Side-chain edits in a minibinder designed against a DUF4232 domain-containing protein

The target is a DUF4232 domain-containing protein from Amycolatopsis.

Target sequence: MGGAKARTALAGVLTGAAVLAVTACENEQPQARQSRPPEINGVVTSAAPTATSMPPSSKVPQATTVPAPTTAEPDNGAPRRCTANELAVKLGAAAENSYGQFEIPLVFTNTGARACRLVGVPGVDLHGPADPNGPVYSLPRVDDGDKDTLAAPGASSTAHLVVLPWTEGSEGSAGSGKWVPTQLVTTPPGQTIPLTVAWPNGISVLRQDMATHPGSSVHGLTVRA

Starting binder sequence: GIDVDKLDEKEVIKLLRKYYKKDKDARALYQEFVGLISAGESKEEREEVINKSKELLKELKKR

The two are predicted to dock like this:
Amino acid sequence: MGGAKARTALAGVLTGAAVLAVTACENEQPQARQSRPPEINGVVTSAAPTATSMPPSSKVPQATTVPAPTTAEPDNGAPRRCTANELAVKLGAAAENSYGQFEIPLVFTNTGARACRLVGVPGVDLHGPADPNGPVYSLPRVDDGDKDTLAAPGASSTAHLVVLPWTEGSEGSAGSGKWVPTQLVTTPPGQTIPLTVAWPNGISVLRQDMATHPGSSVHGLTVRA
Amino acid sequence: GIDVDKLDEKEVIKLLRKYYKKDKDARALYQEFVGLISAGESKEEREEVINKSKELLKELKKR
């Protein structure tokens, strides 16, 4: 009755599935053990942090002798972007929308002496307690802000946070439960130096680290809204 | 009762939230729906989620 055909089909299944997946996964990921310090990694003597504090990202307090021209100034008459040192950031009042999300203004104020451009979508990382996905939740950016925003000294521009809170019964990525951030860390558009602000009292966030369309996001800067 | 096929977008979301604790598919559709809205995704994508939501809500009401 065709029992020989069944044997042939089964043989193919046994051979292919188990070995291939393990082999590919095994070799790539254990590279962290290479970084296990074989003490050579602690070759502190040769890489002694002699000048580590001098070239760091710390702002150089010596504006007296370093008029270093950067290529970031193409000089088509457009003002340069606001740097993080020229900005203060705060969160405005959270308001729940009709969909059950919180909308929270992220307000940037030019505290410097010059007008500068503040355009685009800031980066936003929420920091909080331990979670199966890690203590940091990075919000996806939605490119929907004004295209050209000039901030005079003292002027503000606002990015919009939309936050889907955790509610009882929710299931977050990797089984995350109720998670309440403690800080928001934001990187102004076009910048790498972040600014930090305290997270509003007790607003929880549903961890959707692996979702295609998470309910939490950061929107682009606008002059009025 | 309620004619689910006549519900608008906000009414569908509101009804999905009522089933949130009772049905995991309602939770998943609600979360996807608000995510699409937040991302500014097209009306075509939202229509697909609306239609799936309405079909589920009709089934849930039969219980």
């Amino acid at each position: 009755m065709g029992g020989a055909k069944a044997r042939t089909a089964l043989a193919g299944v046994l051979t292919g599935a188990a070995v291939l997946a393990v082999t590919a996964c095994e070799n790539e990921q254990p590279q962290a053990r290479q970084s296990r310090p074989p003490e050579i990694n602690g070759v502190v003597t040769s890489a002694a942090p002699t000048a580590t504090s001098m070239p760091p990202s710390s702002k150089v307090p010596q504006a007296t002798t370093v008029p270093a021209p950067t290529t970031a100034e193409p000089d088509n008459g457009a003002p340069r972007r606001c740097t993080a040192n020229e900005l203060a950031v705060k969160l405005g009042a959270a308001a729940e929308n009709s969909y059950g999300q919180f909308e929270i203004p992220l307000v940037f104020t030019n505290t410097g002496a010059r007008a500068c451009r503040l355009v685009g979508v800031p980066g936003v990382d929420l920091h909080g307690p331990a979670d199966p996905n890690g203590p940091v939740y990075s919000l996806p950016r939605v490119d929907d802000g004004d295209k050209d925003t000039l901030a005079a000294p003292g002027a503000s521009s606002t990015a919009h946070l939309v936050v889907l809170p955790w509610t009882e019964g929710s299931e977050g990525s990797a089984g995350s439960g109720k998670w309440v951030p403690t800080q928001l860390v934001t990187t102004p558009p076009g910048q790498t130096i972040p600014l930090t602000v305290a997270w509003p009292n007790g607003i929880s966030v549903l961890r959707q680290d692996m979702a295609t369309h998470p309910g939490s996001s950061v929107h682009g800067l606008t002059v009025r809204a | 009762g309620i004619d689910v096929d006549k519900l608008d977008e906000k009414e569908v979301i509101k009804l999905l939230r009522k089933y949130y604790k009772k049905d995991k598919d309602a939770r998943a559709l609600y979360q996807e729906f608000v995510g699409l809205i937040s991302a500014g995704e097209s009306k075509e994508e939202r229509e697909e989620v609306i239609n799936k939501s309405k079909e589920l809500l009709k089934e849930l009401k039969k219980r």

All structures and effects described here come from comparing computed models, and none has been measured.

The first trial combines p.Lys10Met and p.Lys21Leu in the binder's first helix. Lys10 rests against target Tyr99, while Lys21 lies along target Glu168 and forms a salt bridge with it. Next to the starting design, the variant is predicted to bind worse. The model cannot place it reliably on the target. Leucine cannot form the salt bridge, which is one possible cause, but the edits are not separated. The starting design remains the current lead.

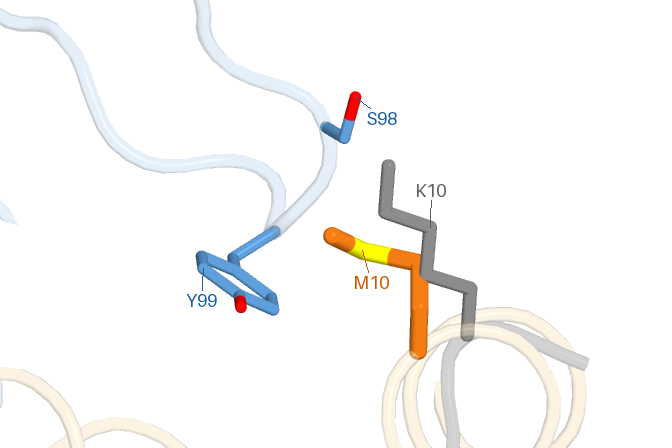
The p.Lys10Met site near target Ser98 and Tyr99, with the old side chain gray, the new one orange and target residues blue. Each close-up shows one of several predicted models, with close polar atoms joined by dashes; only those that persist from model to model count as bonds in the text.

Trial 2 makes p.Gly35Asn in the second helix, where the binder's glycine only grazes target His213, Pro214 and Gly215. With this edit in place, the binder is expected to bind less well. No dependable pose emerges. Glycine has no side chain, so asparagine may crowd a spot where the helix runs close to the target loop.

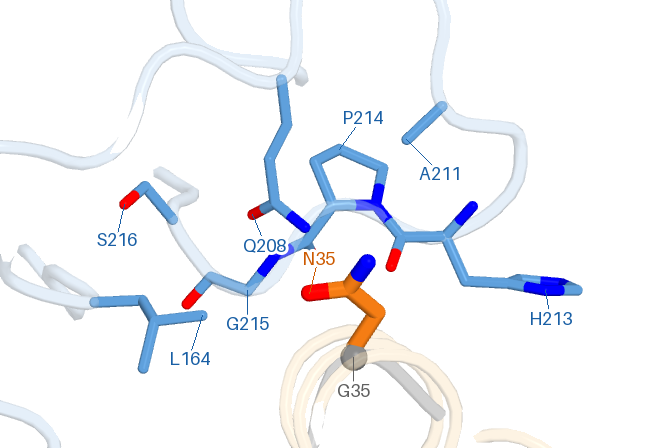
The p.Gly35Asn variant laid onto the earlier pose, near target His213, Pro214 and Gly215.

Trial 3 makes p.Tyr30Phe in the same helix. Binder Tyr30 hydrogen-bonds to the backbone of target Tyr99 and leans on target Leu164. Following the edit, modelled binding is weaker, and the binder's placement becomes uncertain. Phenylalanine keeps the ring and lacks only the hydroxyl, which suggests that the hydrogen bond helps to anchor the helix.

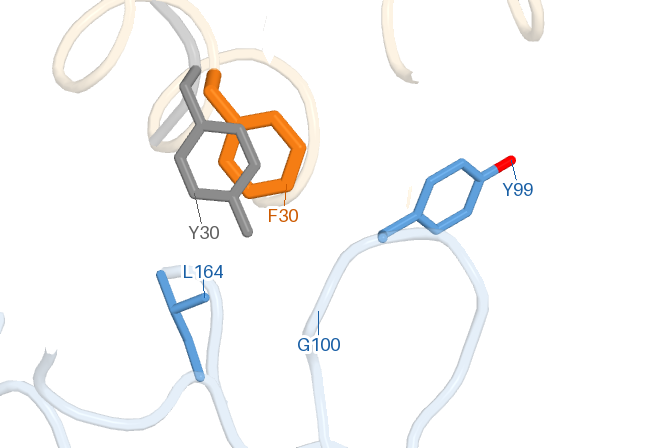
The p.Tyr30Phe site with target Tyr99, Gly100 and Leu164.

Trial 4 pairs p.Lys21Leu with p.Gly35Ala, replacing the lysine that bridges to target Glu168 and the glycine beside target His213 to Gly215. Against the current lead, the variant is predicted to bind far worse. It has no trustworthy pose. The lost charge, the added methyl group or both could be responsible.

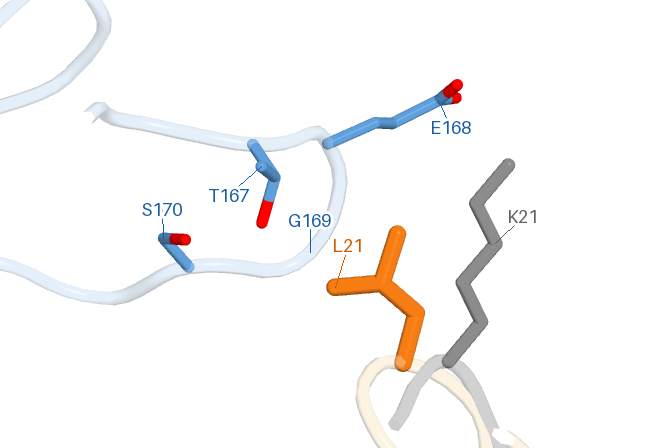
The p.Lys21Leu site, with the variant laid onto the earlier pose, near target Thr167 to Ser170.

Trial 5 makes p.Ile13Trp in the first helix, where the isoleucine sits against target Tyr99. With tryptophan in place, the binder is expected to bind worse. The model settles on no clear arrangement of the complex. The large indole ring probably fits poorly into the space that isoleucine fills beside the tyrosine.

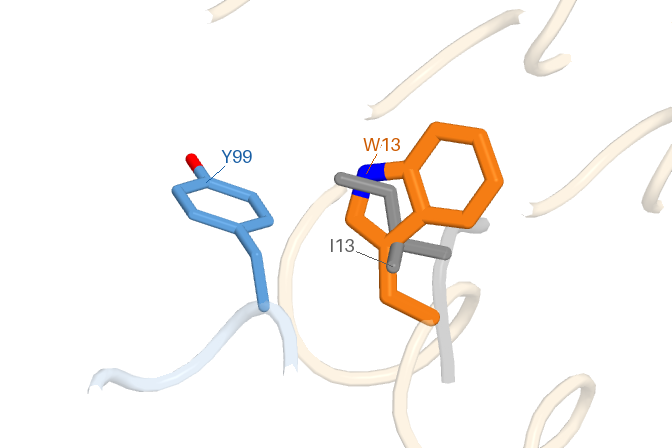
The p.Ile13Trp site beside target Tyr99.

Trial 6 makes p.Leu36Met in the second helix, where the leucine packs against target His213. Following this edit, the binder is predicted to bind more strongly. Met36 keeps the contact, binder Glu32 now both packs against and hydrogen-bonds to His213, and binder Glu41 adds a hydrogen bond to the same histidine. The flexible, unbranched methionine may let these neighbors settle around the ring. This variant becomes the current lead.

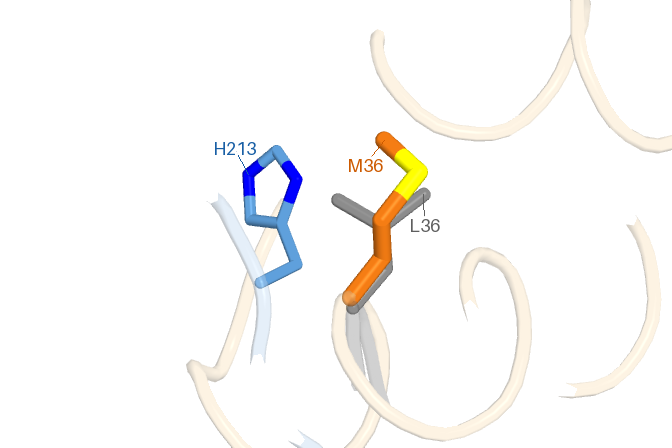
The p.Leu36Met site beside target His213.

Trial 7 makes p.Gly35Tyr, at the binder glycine that skims target His213, Pro214 and Gly215. Next to the current lead, the variant binds far worse in the prediction. It cannot be positioned with confidence. As with asparagine, the likely problem is a lack of room against the target loop.

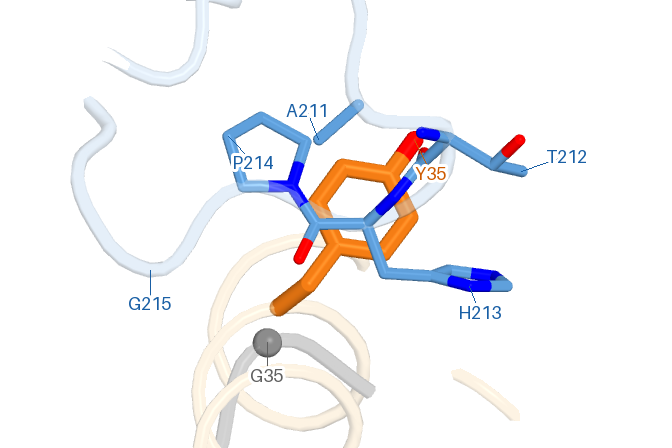
The p.Gly35Tyr variant laid onto the earlier pose, near target Ala211 to Gly215.

Trial 8 makes p.Gln31Glu in the second helix, where the glutamine lies against target Leu206. With glutamate in place, the binder is expected to bind better. Glu31, similar in shape, keeps that packing, and binder Tyr20 gains contact with target Thr167. The new charge has no evident partner, so the contacts explain the gain only in part. The edit joins p.Leu36Met in the current lead.

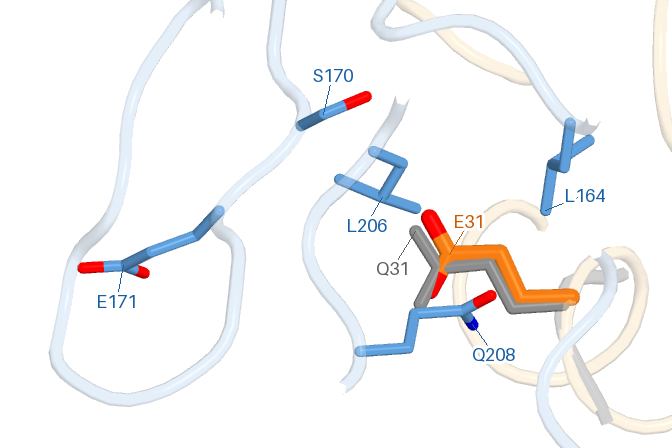
The p.Gln31Glu site with target Leu206 and nearby Leu164, Ser170, Glu171 and Gln208.

Trial 9 makes p.Ser38Glu, also in the second helix, where the serine hydrogen-bonds to target Gln101. Following the edit, predicted binding is weaker. Glu38 nevertheless hydrogen-bonds to target Gln101, Ser217 and His219 and packs against Val162 and Gly215. These contacts do not account for the decline, although stripping water from a carboxylate may cost more than the new bonds return.

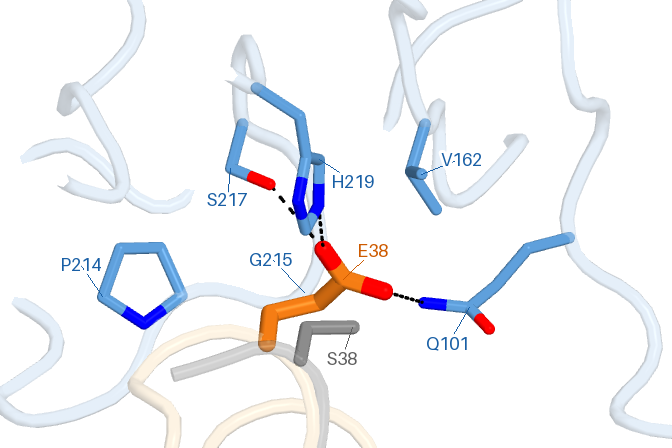
The p.Ser38Glu site with target Gln101, Val162, Gly215, Ser217 and His219.

Trial 10 makes p.Lys21Tyr on its own, replacing the binder lysine that packs and pairs its charge with target Glu168. Relative to the current lead, the variant is predicted to bind far worse. Tyr21 lies against target Thr167 and Glu168, but the salt bridge is gone. Together with the leucine-containing variants, this suggests that the position needs a positive charge more than extra packing.

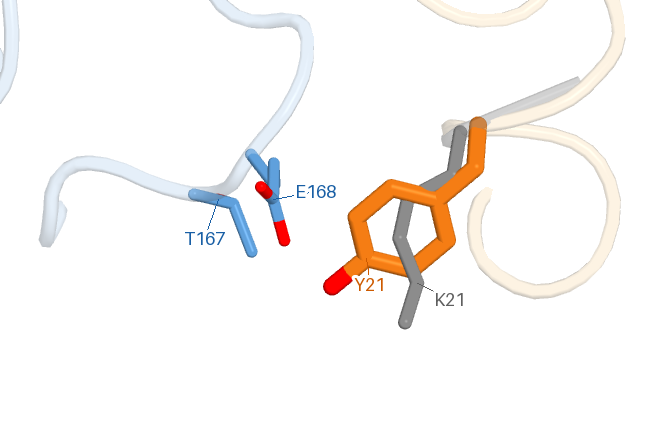
The p.Lys21Tyr site with target Thr167 and Glu168.

Trial 11 makes p.Gly35Phe, again where the binder lightly brushes target His213 to Gly215. With phenylalanine in place, expected binding is much poorer, and no reliable pose is found. The ring fares badly with or without tyrosine's hydroxyl, which points to bulk as the cause.

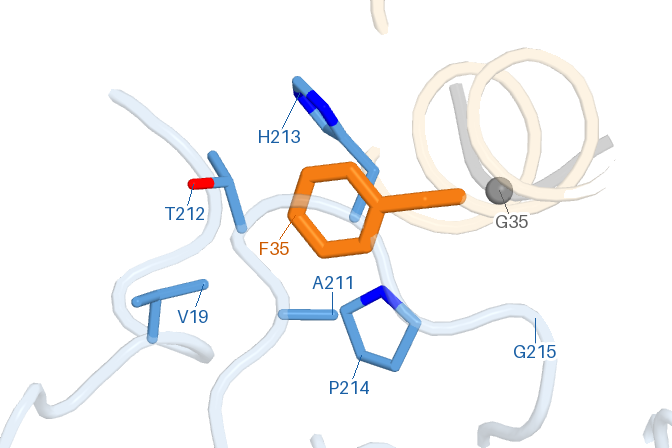
The p.Gly35Phe variant laid onto the earlier pose, near target Ala211 to Gly215.

Trial 12 makes p.Ile13Met, at the binder isoleucine that packs against target Tyr99. Following this edit, modelled binding is far weaker. Met13 holds no consistent contact with the target. Binder Phe33 now meets Tyr99 and binder Ser38 hydrogen-bonds to the backbone of target Gly215, but binder Tyr30 loses its packing on target Leu164. Given the tryptophan result, the site appears to need a compact shape as well as hydrophobicity.

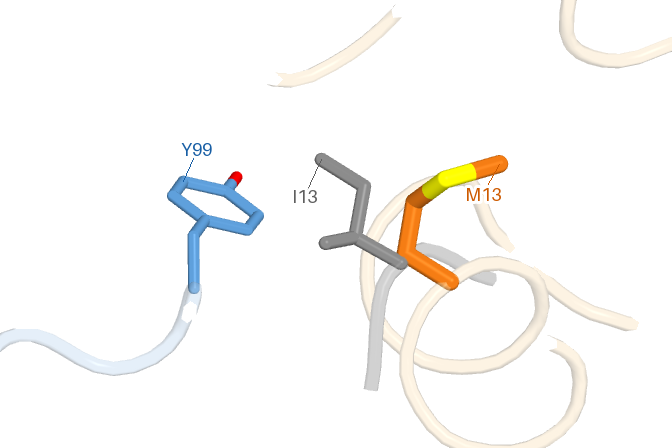
The p.Ile13Met site beside target Tyr99.

Trial 13 makes p.Arg27Asn in the second helix. The arginine lies against target Gly169 and hydrogen-bonds to its backbone. Next to the current lead, the variant is predicted to bind far worse. Asn27 makes only glancing contact with target Gly169 and Ser170, and binder Lys10 loses its hold on target Tyr99. Asparagine is probably too short to reach the backbone, allowing the binder to shift.

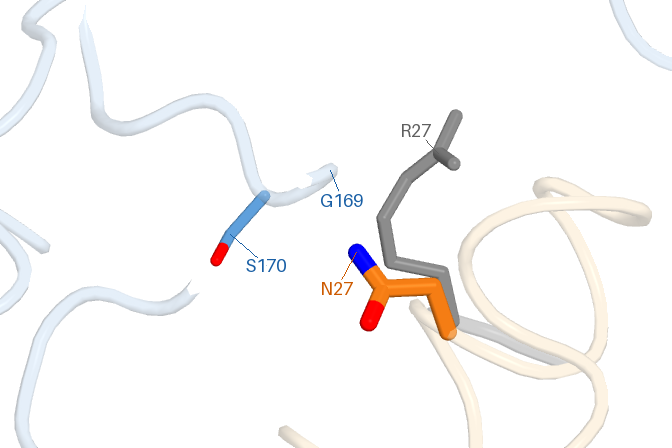
The p.Arg27Asn site near target Gly169 and Ser170, with the old binder laid onto the new pose.

Trial 14 makes p.Asp23Asn in the loop between the binder's first and second helices, where the aspartate has no lasting target contact. With this edit in place, the binder is expected to bind about equally well. Asn23 also stays clear of the target, which likely explains why removing the charge matters little. The edit is not kept.

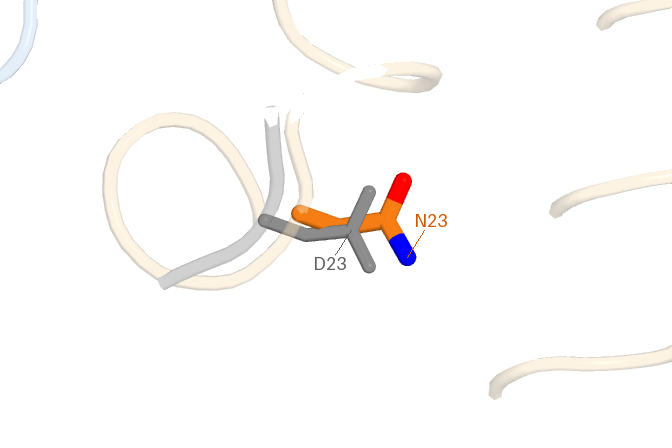
The p.Asp23Asn site, with no target residue close enough to be drawn.

Trial 15 applies p.Gly35Asn again, now alongside the current lead's Met36 and Glu31. The binder glycine still just reaches target His213 to Gly215. Following the edit, predicted binding is far weaker, and the pose is once more unresolved. The neighboring edits do not appear to have made room for a side chain.

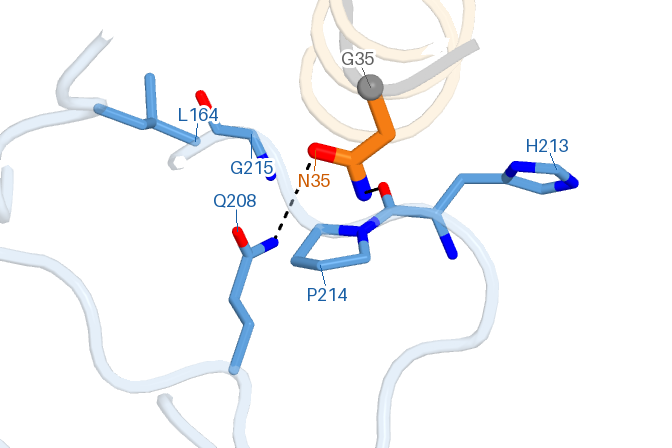
The p.Gly35Asn site with target Leu164, Gln208 and His213 to Gly215.

Trial 16 combines p.Lys14Gln in the first helix with p.Ala39Leu in the second. Lys14 has only marginal contact with target Ser98, as does Ala39 with target His213. Compared with the current lead, the variant is predicted to bind better. Gln14 hydrogen-bonds to the backbone of Ser98, Leu39 packs against target Pro140 and His213, and binder Val34 gains contact with target Gln101. The amide suits an exposed backbone and the leucine plausibly fills vacant space, but neither can be credited alone. Both edits enter the current lead.

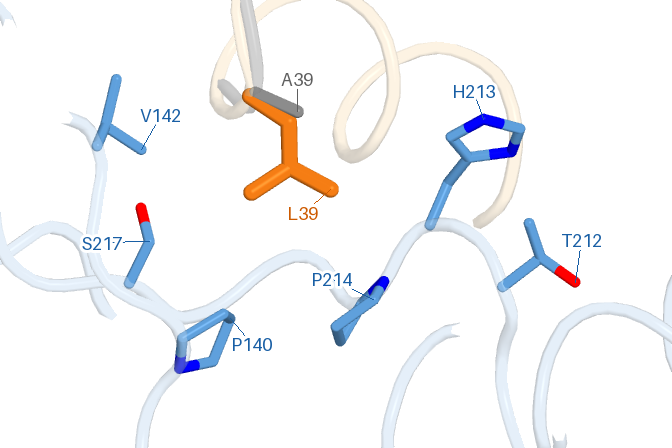
The p.Ala39Leu site near target Pro140, Val142 and His213, with the old binder laid onto the new pose.

Trial 17 makes p.Ile13Val, changing the binder residue that rests on target Tyr99. With valine in place, expected binding is about the same. Val13 keeps the contact. Valine, like isoleucine and unlike methionine or tryptophan, branches next to the backbone, and this compact shape may be what the site requires. The current lead retains isoleucine.

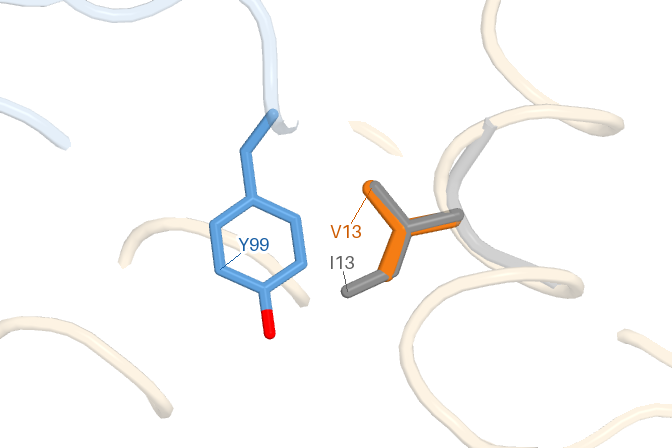
The p.Ile13Val site beside target Tyr99.

The best design overall is the variant from trial 16, carrying p.Lys14Gln, p.Gln31Glu, p.Leu36Met and p.Ala39Leu. It has a confidently modelled interface and is predicted to bind far better than the starting design.

Final binder sequence: GIDVDKLDEKEVIQLLRKYYKKDKDARALYEEFVGMISLGESKEEREEVINKSKELLKELKKR

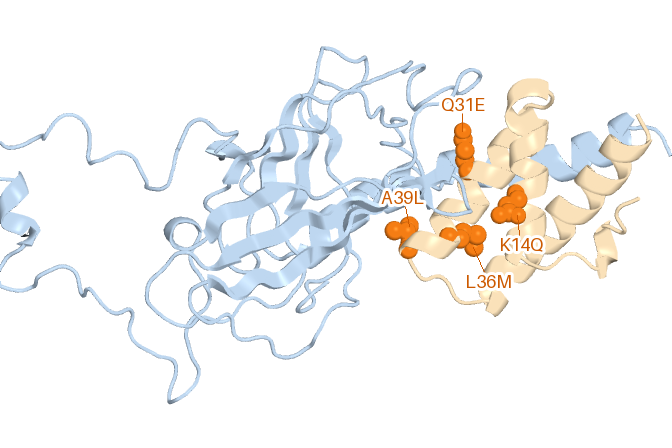
The whole final complex, with the target pale blue, the binder pale orange and side chains that differ from the start as orange spheres.

Against this target, the predictions favor a binder that grips both Tyr99 and His213. At target Tyr99, they favor isoleucine or valine at binder position 13 and a tyrosine at 30 whose hydroxyl reaches the backbone. Around target His213, they favor methionine at 36, with binder Glu32 and Glu41 supplying hydrogen bonds. The target's Glu168 and Gly169 are best met by long, positively charged side chains, binder Lys21 and Arg27. Glutamate is preferred to glutamine at 31, and glutamine at 14 and leucine at 39 are favored as a pair.

The predictions argue against adding a side chain at binder Gly35, placing tryptophan or methionine at 13, removing the hydroxyl at 30, the charge at 21 or the reach at 27, and exchanging the small serine at 38 for glutamate, even though that edit adds contacts.